# A nanobody against a Spirurina Ground-like domain, swap by swap

The surface covered by this nanobody (VHH) was a short loop and the helix that follows it, on a Ground-like domain-containing protein from Spirurina. The patch offered exposed backbone, hydrophobic side chains and charges of both signs.

Target sequence: MRRPVVSATPASTTSTQTARKARGAVTISENKCNSIILEDLLTKNINETDPVASKRAIHKAAQEQVNDAVIDIICSDAGFTYIVSTSEYCEAQKEKVICFIYKKP

Starting binder: DVQLQASGGGSVQAGGSLRLSCVASQNLDDNFILGWYRQVPGSQRERVALIQDDRTVYAGSVEGRFTISRDNAKNSIYLQMNNLKPEDSAVYYCRARNGFDYWGQGTQVTVSS

Structure prediction before any mutation:
């Protein structure tokens, strides 16, 4: 079975007009989340001004809500790049804070 | 290309119920993340409910009152809204995601005191 690999470089959001058809450029952004459980976890716990507080809140909530897996969390207000091998992951942003969470294989 | 058509909005008294429907132009497989969002003028769209395969998540303000469901035979997503409150008044949008991102045009829900 092939292990999925997720790679992205989240940074400041660039608006793309509807004419490009959310297809090419937007697809790259929108392929960054494949789990509504992880998405809910991120969106309920991101502090929009504090990536450190965000990371800690998400980790605490994940211990209660995602207890069937070990998770890693990255939050930043300065952008980052990643490559991970995982089947369940999500990237979300609230204002300037971007967080990425995934289940470790 | 997927097109989504939302319907079922209307005016209702507080405490009432409405059922929103969203019909997709083609079948949506289990990889789609499907959901409902709402927006009041001057605010960003907020997530209301999501469904993926058999899993569901809800905004805290609607949990216990709203239920999202899907009917694959009808290419449809539903939002059953019970015990409606004036703060639930908004334009409701359905959304489908599968690496591509598709939105319906919205349906107005108005809840009177």
């Amino acid at each position: 079975m092939r292990r999925p690999v997720v790679s992205a470089t989240p940074a400041s959001t660039t608006s793309t007009q509807t004419a490009r058809k959310a297809r090419g450029a937007v697809t790259i952004s929108e392929n960054k989340c494949n789990s509504i459980i992880l998405e809910d976890l991120l969106t309920k716990n991101i502090n929009e001004t504090d990536p450190v507080a965000s990371k800690r809140a998400i980790h605490k909530a994940a211990q209660e809500q995602v207890n069937d897996a070990v998770i890693d969390i990255i939050c930043s207000d300065a952008g980052f790049t990643y490559i991970v091998s995982t089947s369940e992951y999500c990237e979300a942003q609230k204002e300037k804070v971007i967080c990425f969470i995934y289940k470790k294989p | 290309d997927v097109q989504l058509q939302a319907s079922g909005g209307g005016s209702v008294q507080a405490g009432g119920s409405l059922r929103l429907s969203c019909v997709a132009s083609q079948n949506l497989d289990d990889n789609f993340i499907l959901g409902w969002y709402r927006q009041v003028p001057g605010s960003q769209r907020e997530r209301v409910a999501l469904i993926q395969d058999d899993r569901t998540v809800y905004a805290g303000s609607v949990e216990g009152r709203f239920t999202i469901s899907r009917d694959n035979a009808k290419n449809s997503i539903y939002l059953q809204m019970n015990n409606l409150k004036p703060e639930d008044s908004a334009v409701y949008y359905c959304r489908a995601r599968n690496g591509f991102d598709y939105w319906g045009q919205g349906t107005q829900v108005t809840v009177s005191s």

Every structure and outcome here was computed, and none was measured in an experiment. Numbering runs sequentially along each chain, with no antibody scheme.

In the starting model, the binder's L50, Q52, R55 and V57 (CDR2) and I33 (CDR1) surrounded target I36 near the start of the helix. The binder's framework R47 paired with target D40, and its R97 (CDR3) with target E39. Each step applied swaps to the incumbent, the best binder so far, and was judged against it.

## Step 1: I51→P + R55→Y + N98→Q

With I51→P + R55→Y + N98→Q, predicted affinity was far lower. No reliable pose emerged. The binder's R55 had lain against target I36 and I37 and paired with E88, while its I51 only grazed the target and its N98 had no steady contact. Proline may have distorted CDR2, but the three swaps could not be separated.

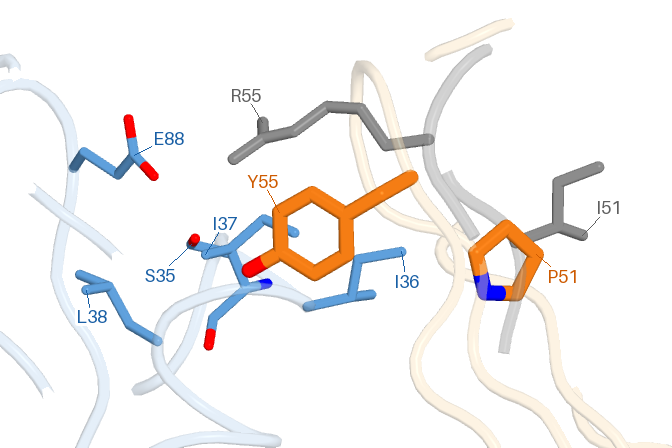
R55→Y and I51→P laid onto the earlier pose near target I36, I37 and E88, with old side chains gray, new ones orange and target residues blue. Throughout, dashed lines are the polar contacts of just the one model drawn; the discussion ignores those that don't recur across predictions.

## Step 2: V57→Q

V57→Q was far inferior by the score. The binder's valine had rested on target I36 and D40, and with glutamine the model found no convincing placement. A longer, polar side chain probably suited this close hydrophobic contact poorly.

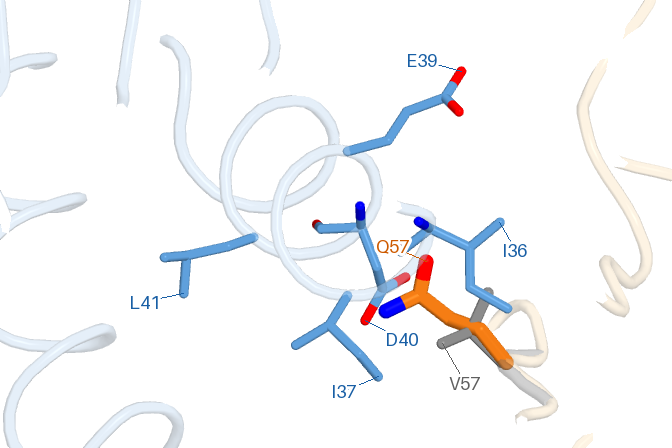
V57→Q laid onto the earlier pose beside target I36 and D40.

## Step 3: D29→P + R55→K + D101→N

D29→P + R55→K + D101→N gave higher predicted affinity and became the incumbent. The binder's K55 kept the contact with target I37 but lacked arginine's packing on I36 and salt bridge to E88. Binder positions 29 and 101 made no steady contact before or after, so the contacts did not explain the gain. Removing two negative charges may have helped against an acidic helix.

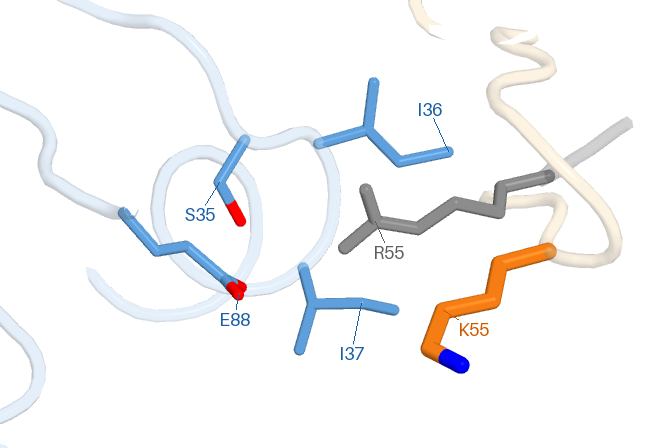
R55→K near target I36, I37 and E88.

## Step 4: I51→V + R97→Q + G99→P

Predicted affinity was lower for I51→V + R97→Q + G99→P. The pose moved, and binder position 97 exchanged its salt bridge with target E39 for a hydrogen bond to the backbone of target C33. The other two positions remained marginal, making the lost charge pair a plausible cause.

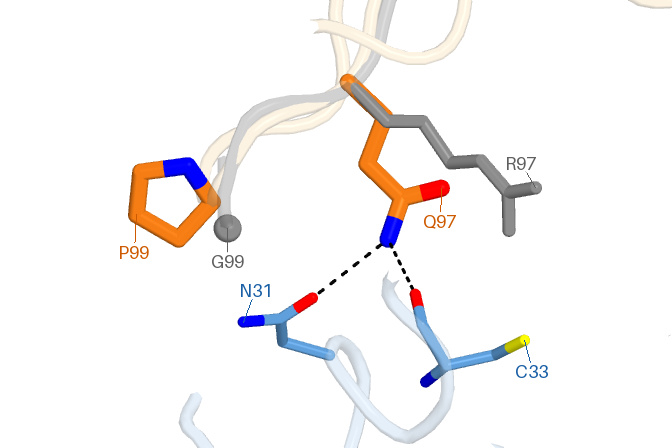
R97→Q and G99→P near target N31 and C33, with the old binder laid onto the new pose.

## Step 5: I33→H + T56→Y + R97→H

I33→H + T56→Y + R97→H proved far inferior by the score. The variant had no dependable pose. The binder's I33 had covered target N34, S35 and I36, its R97 had paired with E39, and its T56 had only brushed I36. Histidine, polar and mostly uncharged, was probably a poor substitute for both isoleucine and arginine.

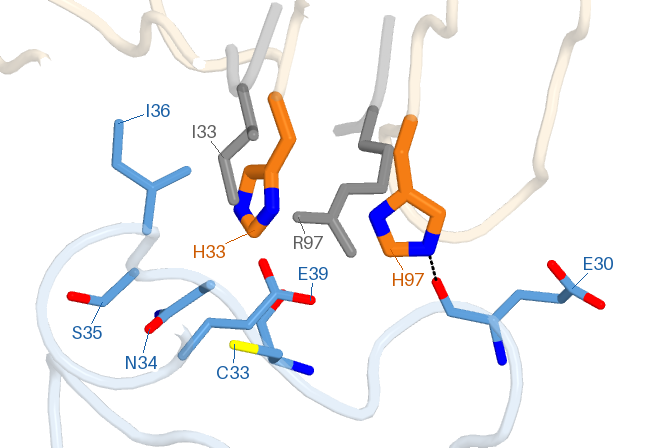
I33→H and R97→H near target N34, S35, I36 and E39.

## Step 6: R97→K

R97→K alone lowered predicted affinity. Lysine kept the positive charge but made no salt bridge to target E39, merely skimming target N31 and C33. Arginine's longer reach and broad guanidinium group, which can engage both oxygens of a carboxylate, apparently mattered as well as its charge.

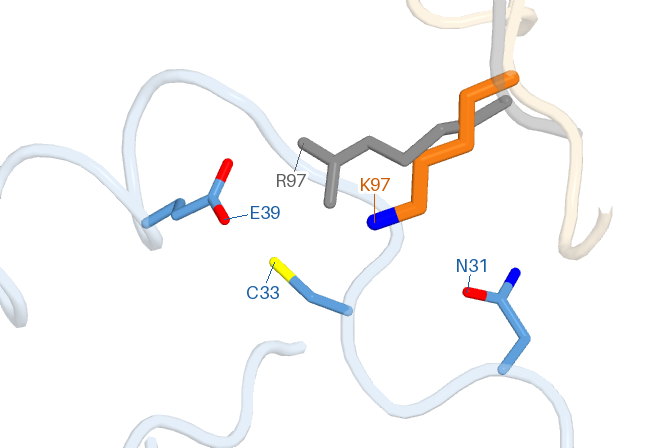
R97→K with target N31, C33 and E39.

## Step 7: Q52→L

After Q52→L, predicted affinity was much lower. The binder's glutamine had hydrogen-bonded to the backbone of target N34 and I36, whereas leucine could only lie against N34, S35 and I36. The pose shifted, and the binder's K55 left target I37. A new salt bridge from binder R95 to target E39 did not compensate, suggesting that the backbone bonds had held the binder in register.

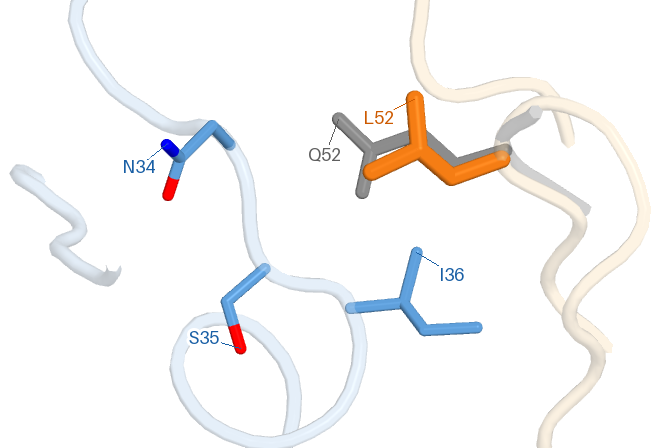
Q52→L at target N34, S35 and I36, with the old binder laid onto the new pose.

## Step 8: V57→R + G99→H + N101→K

By the score, V57→R + G99→H + N101→K was inferior. The binder's R57 kept valine's contacts and added a salt bridge to target D40, but its R47 switched from D40 to E39, and its Y58 lost a backbone hydrogen bond to target K44. The new arginine seemed to displace an existing partner. Neither CDR3 swap contacted the target steadily.

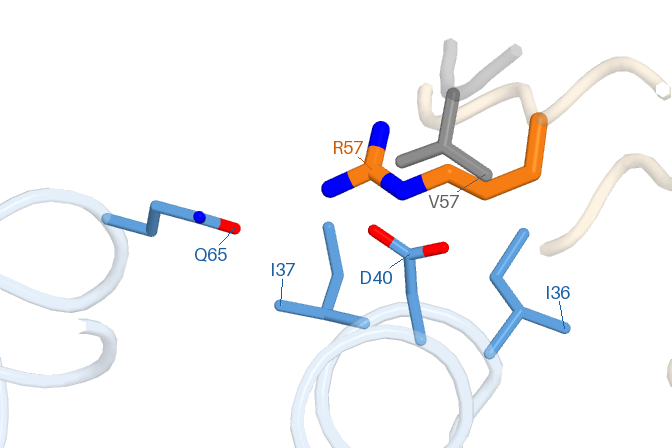
V57→R beside target I36, I37 and D40.

## Step 9: I33→E + T56→D + Y58→D

I33→E + T56→D + Y58→D left predicted affinity far lower. The model could not settle on a complex. Three carboxylates had replaced binder residues lying near target I36 and K44. Repulsion from target E39 and D40 was a likely contributor, as was the loss of isoleucine's hydrophobic surface.

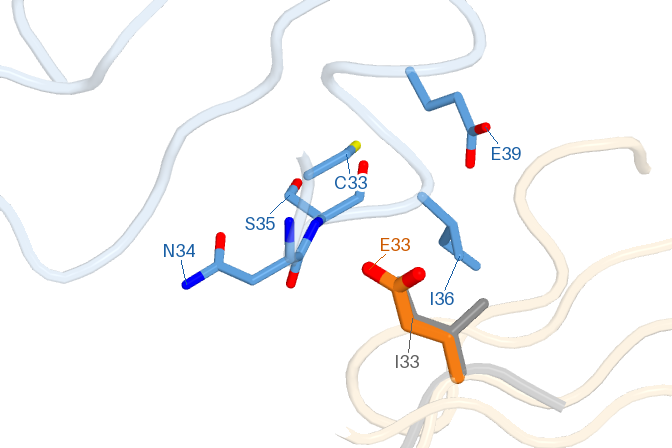
I33→E laid onto the earlier pose near target N34, I36 and E39.

## Step 10: V57→I

The single swap V57→I was inferior by the score. Isoleucine retained the contacts with target I36 and D40 and also reached I37, yet the backbone bond from binder Y58 to target K44 disappeared. As with arginine here, extra bulk may have nudged the neighboring backbone away.

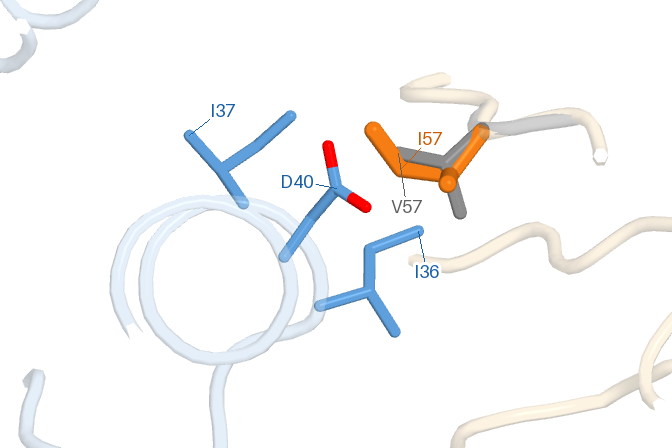
V57→I against target I36, I37 and D40, with the old binder laid onto the new pose.

## Step 11: Y58→S + R97→N + G99→L

For Y58→S + R97→N + G99→L, predicted affinity came out lower. The binder's S58 lacked the backbone bond to target K44, and its N97 lacked the salt bridge to target E39. Its L99, like glycine, only brushed target E30 and N31. Either lost polar link could have accounted for the decline.

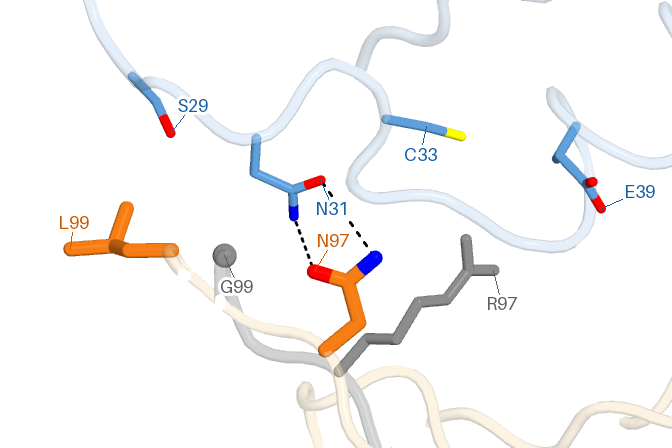
G99→L and R97→N near target N31, C33 and E39.

## Step 12: I33→Y + G99→E + F100→H

I33→Y + G99→E + F100→H was inferior to the incumbent by the score. The binder's Y33 left target N34 and hydrogen-bonded to E39, while the CDR3 swaps made no steady contact. Binder R47 gained a salt bridge to target E39, but R97 lost its own, and Y58 lost its bond to target K44. The tyrosine may have crowded R97 out.

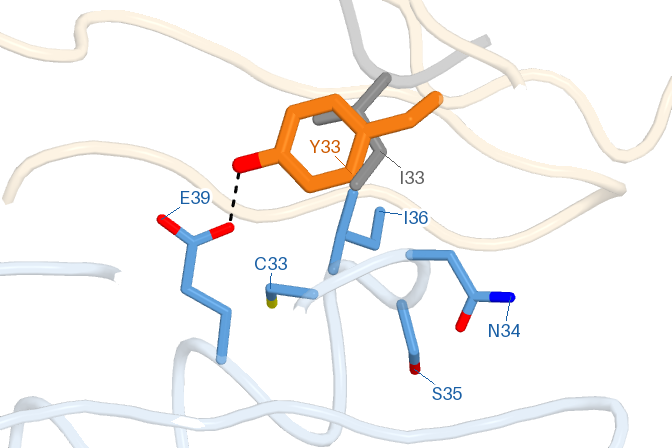
I33→Y near target N34, S35, I36 and E39.

## Step 13: I33→W

With I33→W, predicted affinity fell a long way. Tryptophan spread across target C33, S35, I36 and E39 but gave up N34. Once again target E39 paired with binder R47 in place of R97. This lone swap supported the inference that a large ring at binder position 33 obstructs R97.

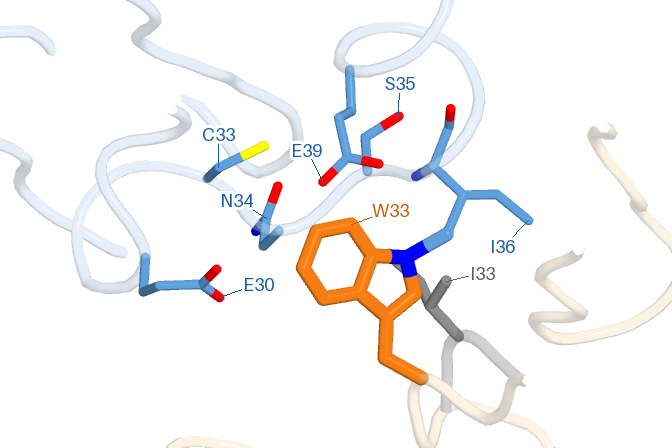
I33→W with target C33, S35, I36 and E39.

## Step 14: L50→G

L50→G was superior by the score and became the incumbent. Leucine had pressed on target I36, which glycine hardly reached. The binder's R47 now lay against I36, paired with both E39 and D40, and no longer sat near the like-charged target K44. Removing the leucine apparently made room for that arginine, and this time binder R97 kept its own bridge to target E39.

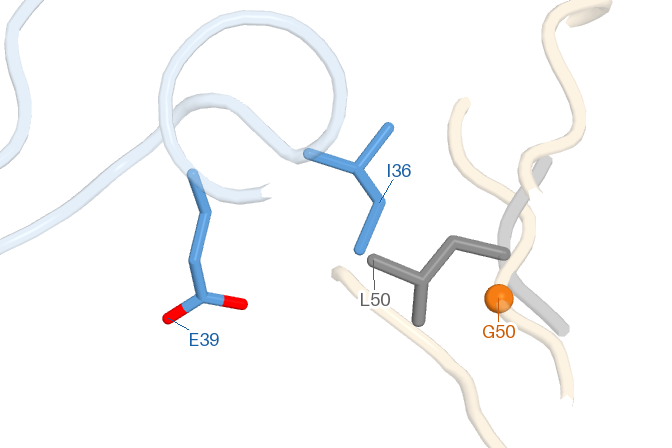
L50→G near target I36 and E39.

## Step 15: G50→N + R97→N + G99→S

Predicted affinity was far lower with G50→N + R97→N + G99→S. In a shifted pose, the binder's N50 touched target I36, while its R47 lost I36 and E39 and returned toward K44. Binder N97 and S99 made only glancing contacts. Target E39 had thus lost both arginine partners, a likely reason for the drop.

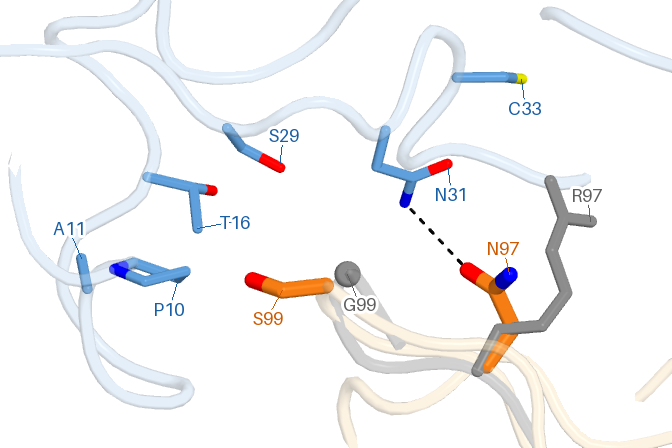
G99→S and R97→N near target S29, N31 and C33, with the old binder laid onto the new pose.

## Step 16: R97→W + N98→T + N101→H

R97→W + N98→T + N101→H emerged far inferior by the score. The binder's W97 hydrogen-bonded to the backbone of target C33 instead of pairing with E39, and its T98 and H101 had no steady contacts. Binder R95 picked up a salt bridge to target E39, but that was evidently not enough.

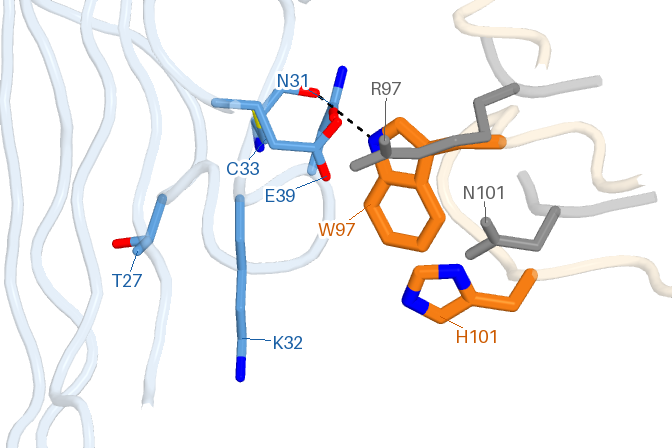
R97→W and N101→H near target N31, C33 and E39.

## Step 17: G50→L + R97→N + F100→H

G50→L + R97→N + F100→H brought much lower predicted affinity. The restored leucine met target I36 again, the pose moved, and binder R47 lost I36 and E39, consistent with leucine and arginine competing for space. Binder N97 only grazed target N31, and H100 made no steady contact.

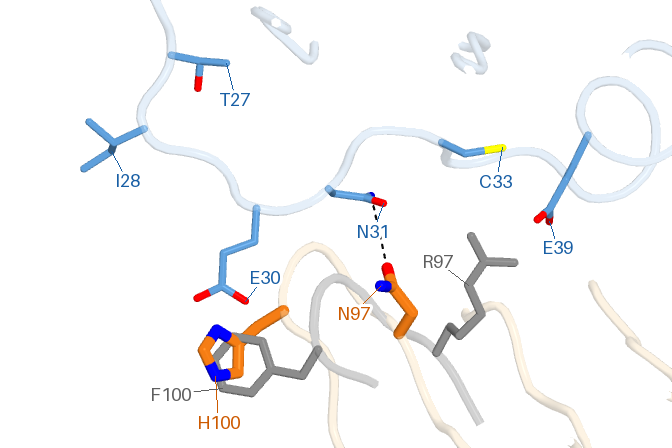
R97→N and F100→H near target N31, C33 and E39.

## Step 18: G50→K + R97→Y + G99→D

The score placed G50→K + R97→Y + G99→D as far inferior. The binder's K50 reached target I36 and paired with E39, and its D99 made a backbone hydrogen bond to target N31. However, the pose shifted, binder R47 lost I36 and E39, and Y97 scarcely met the target. One lysine seemed unable to stand in for two arginines.

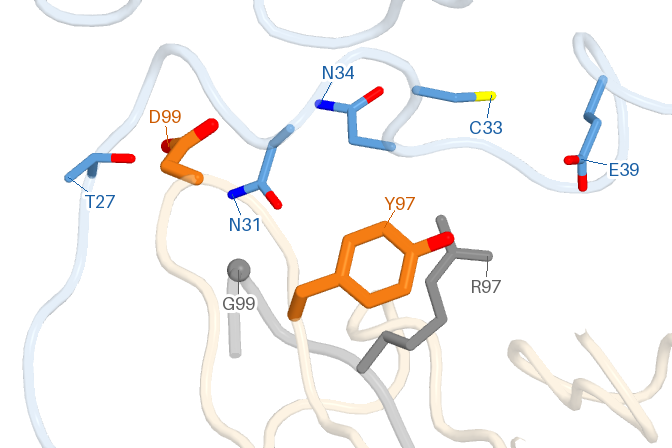
R97→Y and G99→D near target N31, C33 and E39.

## Step 19: K55→S + F100→D + N101→K

K55→S + F100→D + N101→K left predicted affinity about the same, and the incumbent stayed. The binder's S55 rested on target I37 as lysine had, while positions 100 and 101 still made no steady contact. That edge of the interface appeared not to need a long, charged side chain.

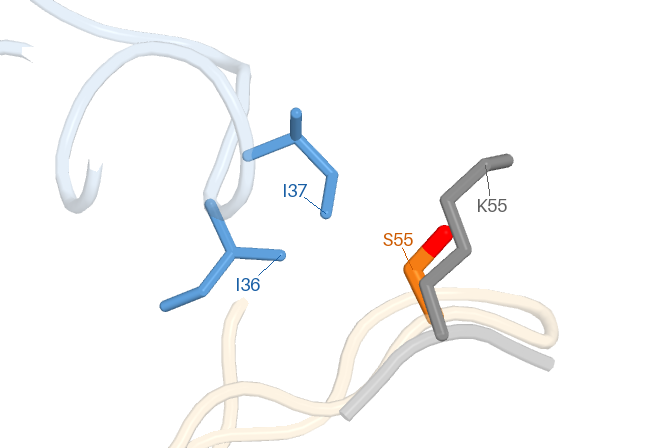
K55→S beside target I36 and I37.

## The resulting binder

The best design came from step 14 and carried D29→P + L50→G + R55→K + D101→N. Its predicted affinity was far higher than that of the starting binder, although the modelled interface was only moderately confident.

Final binder: DVQLQASGGGSVQAGGSLRLSCVASQNLPDNFILGWYRQVPGSQRERVAGIQDDKTVYAGSVEGRFTISRDNAKNSIYLQMNNLKPEDSAVYYCRARNGFNYWGQGTQVTVSS

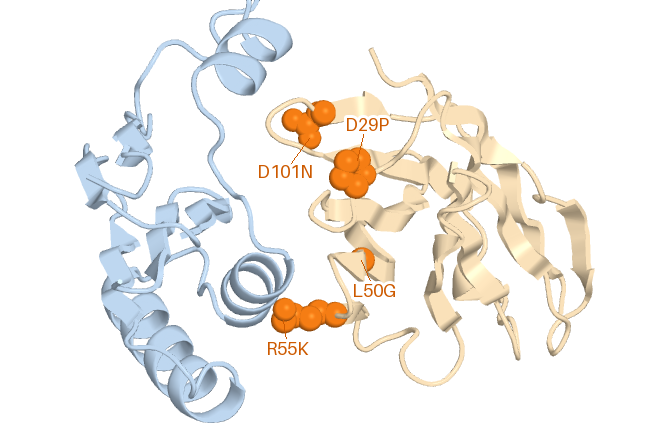
The whole final complex, with the target pale blue, the binder pale orange and side chains that differ from the start as orange spheres.

## What this target wants from a binder

The predictions favored compact hydrophobic side chains around target I36, namely isoleucine at binder position 33 and valine at 57. They also favored glutamine at binder position 52, bonding to the target backbone at N34 and I36, and an intact backbone link from binder Y58 to target K44.

For the acidic pair on the helix, the models preferred two binder arginines: R97 on target E39, and R47 spanning E39 and D40, with glycine at binder position 50 apparently leaving it room. Binder positions 55, 100 and 101 looked more permissive.

The swaps to avoid, on these predictions, were rings at binder position 33, anything larger than valine at 57, leucine at 52, a refilled position 50, clusters of acids facing the helix, and replacement of R97, even by lysine. New contacts generally did not pay when they displaced established ones.